The target is a bacterial GDP-mannose pyrophosphatase, possibly a single domain of the enzyme. The site combines strand residues, including a run with several exposed polar side chains, with a helix and the largely hydrophobic tail of the chain.

Target sequence: MTSITDKRWLTHSTEEIYDNPWITLTHRHVSAPTGKQGIYGVVHFKNTAIGVIPIDAEGYTWLVGQHRYTLDQYEWEIPEGGALIGESSLAAAQRELREETGIVARRWTSLLKLNTSNSVTDEVARVFLAQDLSFGETEPDDTELLQLRRIPLDDAINMALDGSIADSVAMSALLKLGLLLDRGVLSI

The starting design is a 66-residue minibinder: RTLSEAIRGLSSEEAAQVLRRLAVIFGYDDEEYEELLEMYDDNIEDLDEFFPFLSDDYIDSLLDEL

Modelled complex:
Amino acid sequence: MTSITDKRWLTHSTEEIYDNPWITLTHRHVSAPTGKQGIYGVVHFKNTAIGVIPIDAEGYTWLVGQHRYTLDQYEWEIPEGGALIGESSLAAAQRELREETGIVARRWTSLLKLNTSNSVTDEVARVFLAQDLSFGETEPDDTELLQLRRIPLDDAINMALDGSIADSVAMSALLKLGLLLDRGVLSI
Amino acid sequence: RTLSEAIRGLSSEEAAQVLRRLAVIFGYDDEEYEELLEMYDDNIEDLDEFFPFLSDDYIDSLLDEL
């Protein structure tokens, strides 16, 4: 007897509509778990999204501000980037933190994994905590114009809580960290 | 106390249960989970590099679930 969790979408055909170095958009003919036939547009991401929450010994973190093309808005976020093909998520986190903030950390802890928008895309994000910090020069990508803010971690969490940080990766990570601290799962 | 101190002496099944729980909570993938299991067997103190922040109360709660 097949359980309801075994009923799944079935793909009958797939057509590539658009492809660039970051995404592939496909148009698919499918059957829903109910048996109904339809279409589905899927955005495949070629890279894992990576976020980092650096925390220094005084309980401060760093946010990165930049203009975001897709929304035509200036956004404050945790340090973020994409993992390269063949690069582990941890290696990408270390590289992106250094490139955007100049921060090198000696202690790394995985905080979360999330699906950014599971009805549209297969994009996955990983977020890490970074501690035991030291500082060097930044190496931002040549398309990035970044600002840095060093603020108390509690203030960053409150920005996620009140909607001042709206990026899903940053908001989810800061809120999860805040809840883990409040519940006594982590102590910093 | 450290995670390694708290779980030393658990059966392999119990240790896998604790480490799987932590891996899910903190977003480790299957390959990373297998590395945690190897550390438990080979050099348990290495686990403390991956879970340096866990509170004693939370560790107790994980052990209570066994």

On the target, the site takes in R107 through K113, R126 and Q131 on strands, K176, L180 and L181 on the helix, and I55 and G184 through I188 in loops. All changes are made to the binder, each time starting from the best design so far, the current lead. The structures are predictions, and every shift in binding is a computational model's assessment of them rather than a measurement.

## Variant 1: F50M

F50, in the binder's fourth helix, only grazes target T109. Replacing it with methionine leaves predicted affinity about the same. M50 makes equally little contact, suggesting that the interface asks little of the ring here. The starting design remains the current lead.

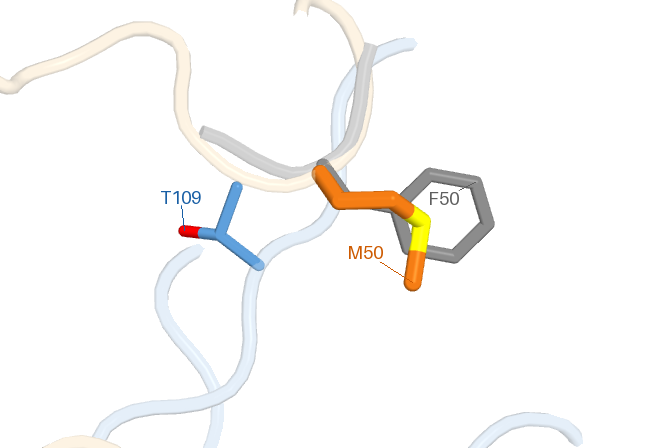
F50M beside target T109, with the old side chain in gray, the new one in orange and target residues in blue. The close-ups each come from a single predicted structure, whose polar contacts are dashed; the text goes by what most predictions agree on, which may be fewer bonds.

## Variant 2: Y28M

Y28 sits in the loop after the binder's second helix and rests against target S110. Methionine here is predicted to weaken binding, and is dropped. It still reaches S110, but the backbone of neighboring G27 loses its hydrogen bond to target R126. A flexible side chain may brace this loop less well than a ring.

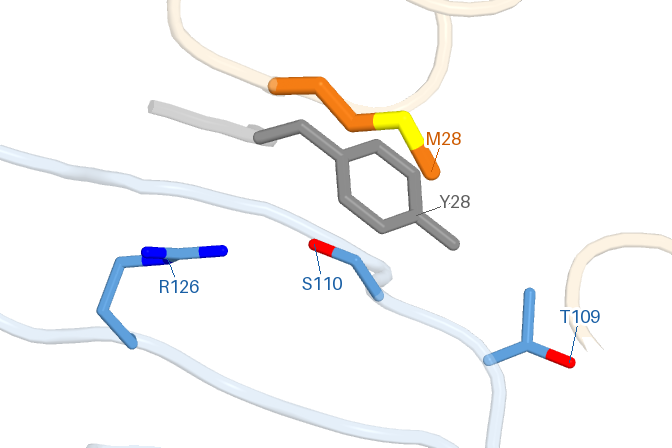
Y28M with target T109, S110 and R126.

## Variant 3: F53M

Binder loop residue F53 lies against target R107, T109, L129, Q131 and L186, and shares a backbone hydrogen bond with S187. With methionine, the design is more likely to bind, by the model, and becomes the current lead.

M53 gives up R107 and T109 but keeps the rest. Since it does better while touching less, fit is the likely explanation: a pliable hydrophobic chain may settle beside the leucines more easily than a rigid ring.

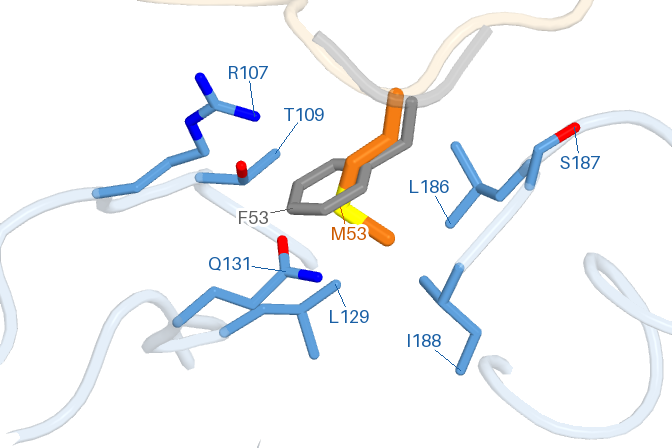
F53M among target R107, T109, L129, Q131 and L186 through I188.

## Variant 4: S55D

In the same binder loop, S55 hydrogen-bonds to the backbone of target G184, while its own backbone pairs with V185. Predicted affinity is lower with aspartate, so serine stays. D55 keeps the V185 pairing and finds a hydrogen bond to S187, but now merely touches G184. Serine's hydroxyl can donate to a backbone carbonyl and a carboxylate cannot, which probably accounts for the loss.

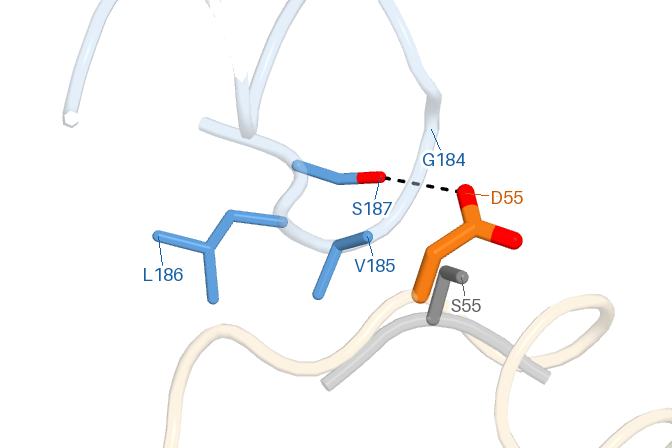
S55D beside target G184 through S187.

## Variant 5: Y28Q

Glutamine now replaces the binder tyrosine that leans on target S110. The variant is less likely to bind, by the model, and is set aside. As with methionine, the S110 contact survives while the bond from G27 to target R126 disappears. Polar and nonpolar flexible chains fail alike, pointing to the ring's shape as the missing feature.

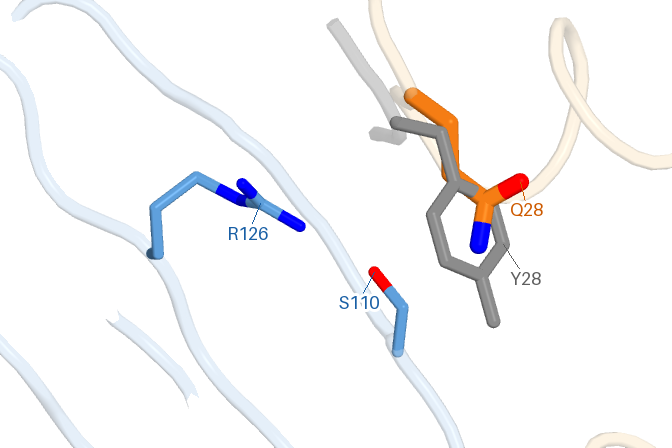
Y28Q with target S110 and R126.

## Variant 6: G27A/F50V

Binder G27 hydrogen-bonds through its backbone to target R126, and F50 still just brushes T109. Together, the changes are predicted to strengthen binding, and both enter the current lead.

A27 switches its backbone bond to target S110 and nestles against L112 and K113, while V50 makes a backbone hydrogen bond to T109. Elsewhere, binder F26 gains contact with T109, and E49 forms a salt bridge with target R107. The binder seems to sit more snugly along the strand, though neither change can be credited alone.

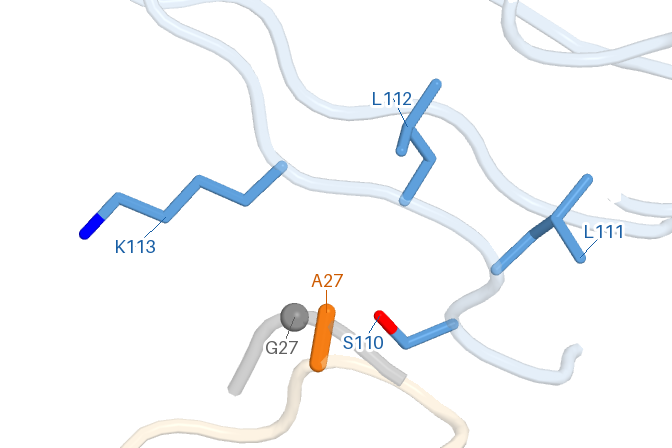
G27A against target S110 through K113.

## Variant 7: F26W

F26, in the binder's second helix, contacts target T109, S110 and L186 and makes a backbone hydrogen bond to S110. Tryptophan sends predicted affinity far lower and is not kept. W26 preserves the hydrogen bond and the T109 and L186 contacts, losing only the packing against S110. That hardly explains so large a drop; the indole may be too bulky for the space between strand and tail.

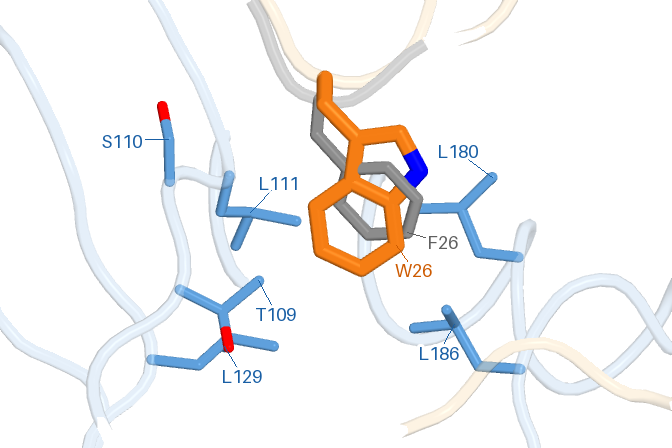
F26W among target T109, S110, L111, L129, L180 and L186.

## Variant 8: M53D

In the current lead, binder M53 touches target I55, Q131, L186 and I188 and keeps its backbone bond with S187. Aspartate makes the design much less likely to bind, by the model, which can no longer place the binder reliably. Burying a short, charged side chain in this greasy patch would cost its hydration and offer little in return. Methionine stays.

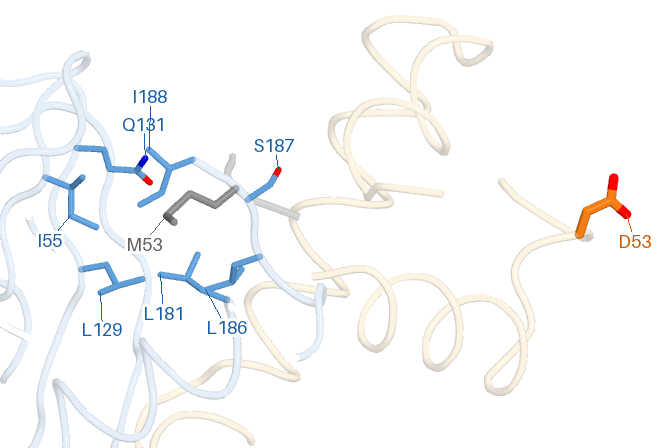
M53D, laid onto the earlier design's pose, among target I55, L129, Q131, L181 and L186 through I188.

## Variant 9: Y28H

By now, binder Y28 both rests on target S110 and hydrogen-bonds to its backbone. Histidine makes no appreciable difference to predicted binding, and the current lead keeps tyrosine. H28 holds the contact without the hydrogen bond, and binder V50 loses its bond to target T109. This tolerance fits a preference for a flat ring, although methionine and glutamine were tried on earlier leads.

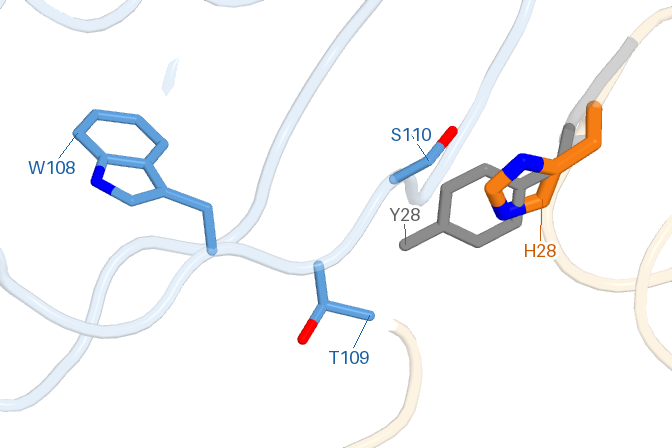
Y28H beside target W108, T109 and S110.

## Variant 10: E49D

E49, in the binder's fourth helix, forms the salt bridge with target R107. Shortening it to aspartate is predicted to strengthen binding, giving a new current lead.

D49 keeps the bridge, lies against R107 and adds a backbone-to-backbone hydrogen bond with target W108. Binder I25 also gains contact with target L180, while F26 stops packing against S110. The shorter acid probably draws the binder's main chain close enough to pair with the strand.

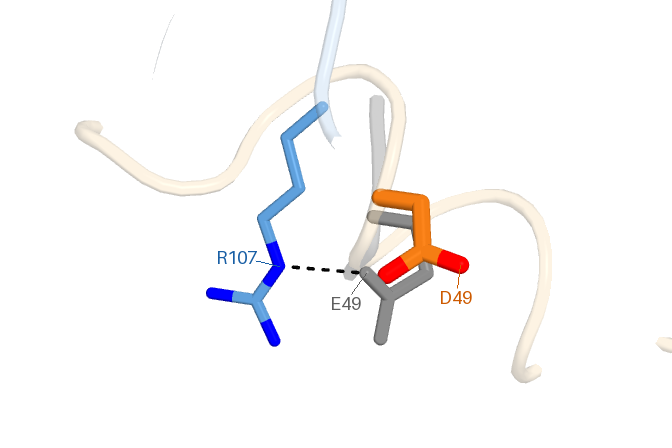
E49D with target R107.

## Variant 11: V50S/Y58L

Binder V50 makes its backbone bond to target T109, and Y58, in the fifth helix, covers target V185. Predicted affinity falls steeply with this pair, which is discarded. The model finds no dependable binding arrangement, so there are no new contacts to read. Serine removes hydrophobic bulk and leucine removes an aromatic face; either or both could be responsible.

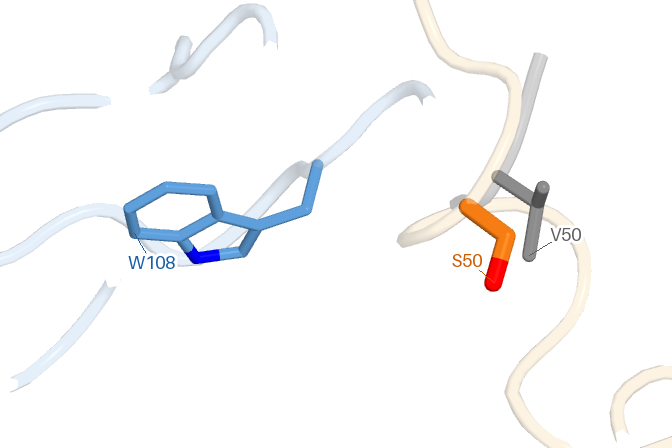
The V50S change near target W108.

## Variant 12: F26Y/F51Y

Binder F26 touches target T109 and L186 and bonds to S110 through its backbone, while loop residue F51 also lies against T109. Adding a hydroxyl to each ring is predicted to weaken binding greatly, so both phenylalanines stay.

Y26 retains its contacts, but Y51 has no persistent hold on the target, and binder Y28 loses its bond to the S110 backbone. The hydroxyls may be awkward to bury, though their separate effects are unknown.

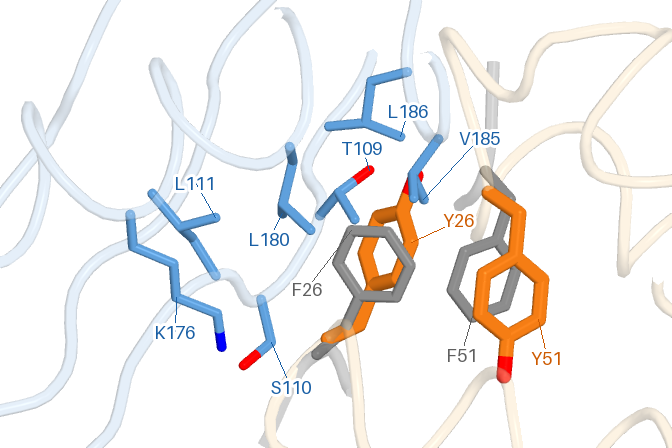
F26Y/F51Y with target T109, S110, L111, K176, L180, V185 and L186.

## Variant 13: F26W

Tryptophan is tried again, now alongside D49, where binder F26 contacts target T109 and L186 and hydrogen-bonds to S110. The result is far less likely to bind, by the model, and is rejected. This time no trustworthy pose emerges. A large loss in both backgrounds supports the idea that the position has little room to spare.

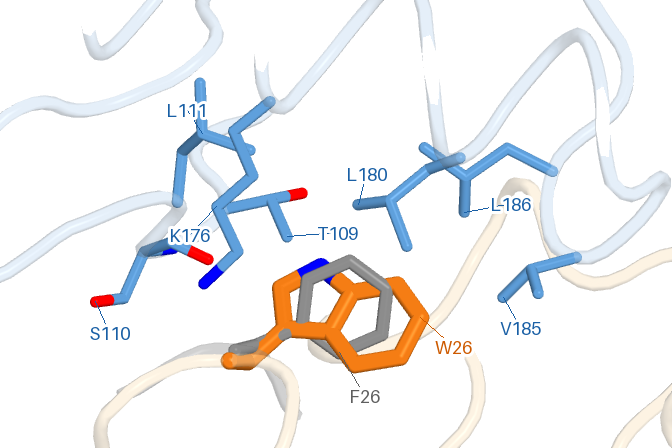
F26W with target T109, S110, L111, K176, L180, V185 and L186.

## Variant 14: Y58T

Threonine replaces the binder ring that covers target V185. Predicted affinity is much lower, and tyrosine stays.

T58 still touches V185 and even hydrogen-bonds to its backbone. Binder A27 gains a backbone bond to target R126, but I25 loses L180. The added polar bonds apparently cannot replace broad hydrophobic cover. A need for the ring would also fit the earlier variant containing Y58L.

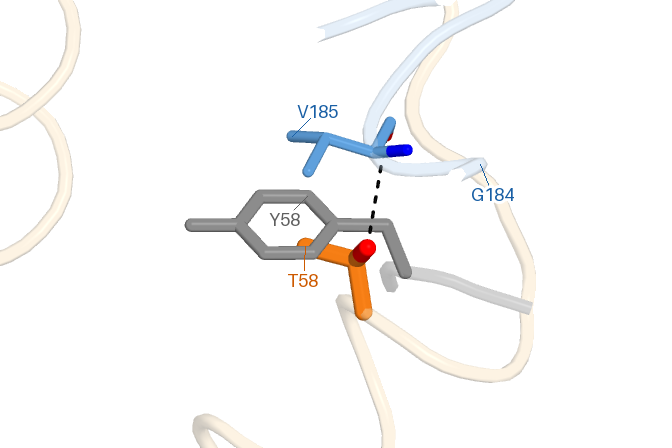
Y58T beside target G184 and V185.

## Variant 15: E32R/S55A

E32, in the binder's third helix, forms a salt bridge with target R126, and binder S55 hydrogen-bonds to the backbones of G184 and V185. The pair is predicted to weaken binding and is not adopted.

R32 makes no lasting target contact, as expected for a positive charge facing arginine. A55 keeps the V185 pairing but, like aspartate, loses the G184 bond. Either loss could explain the result.

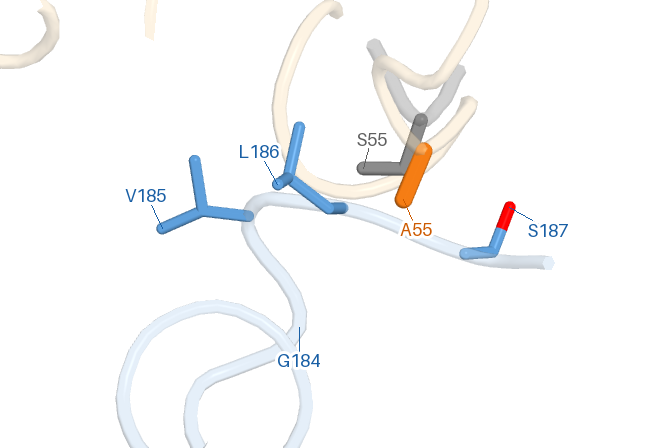
The S55A change beside target G184 through S187.

## The resulting design

The best design overall is variant 10, which carries G27A/E49D/F50V/F53M and is far more likely to bind than the start, by the model. Its interface is predicted with confidence.

Final sequence: RTLSEAIRGLSSEEAAQVLRRLAVIFAYDDEEYEELLEMYDDNIEDLDDVFPMLSDDYIDSLLDEL

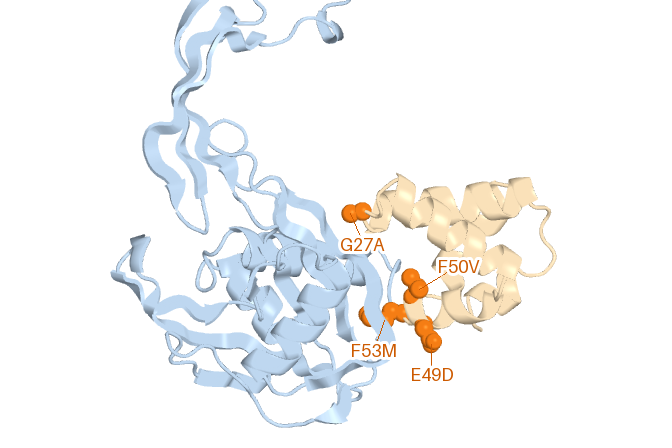
The whole final complex, with the target in pale blue, the binder in pale orange and side chains that differ from the start as orange spheres.

## What this target wants

The predictions favor a binder that lays its main chain close to the target's strand and tail, with well-fitted side chains around it. Binder F26, D49 and V50 make backbone hydrogen bonds to target S110, W108 and T109, while M53 and S55 pair with S187 and V185. I25 adds a backbone bond to target K176 and covers L180 and V185.

Among the binder's side chains, the model prefers phenylalanine at 26, flexible hydrophobic methionine at 53, a broad ring at 58 and a flat ring at 28. Position 49 does best with a short acid facing target R107, and 55 with a small hydroxyl that reaches G184. Alanine at 27 and valine at 50 are favored as a pair. F51 against target T109 and the acid at 32 opposite R126 look worth keeping, though neither was changed alone.

The predictions argue against tryptophan at 26, aspartate at 53 or 55, flexible chains at 28 and a small residue at 58, as well as the combinations V50S/Y58L, F26Y/F51Y and E32R/S55A. At this site, a new hydrogen bond is not expected to pay for the loss of a well-fitting side chain.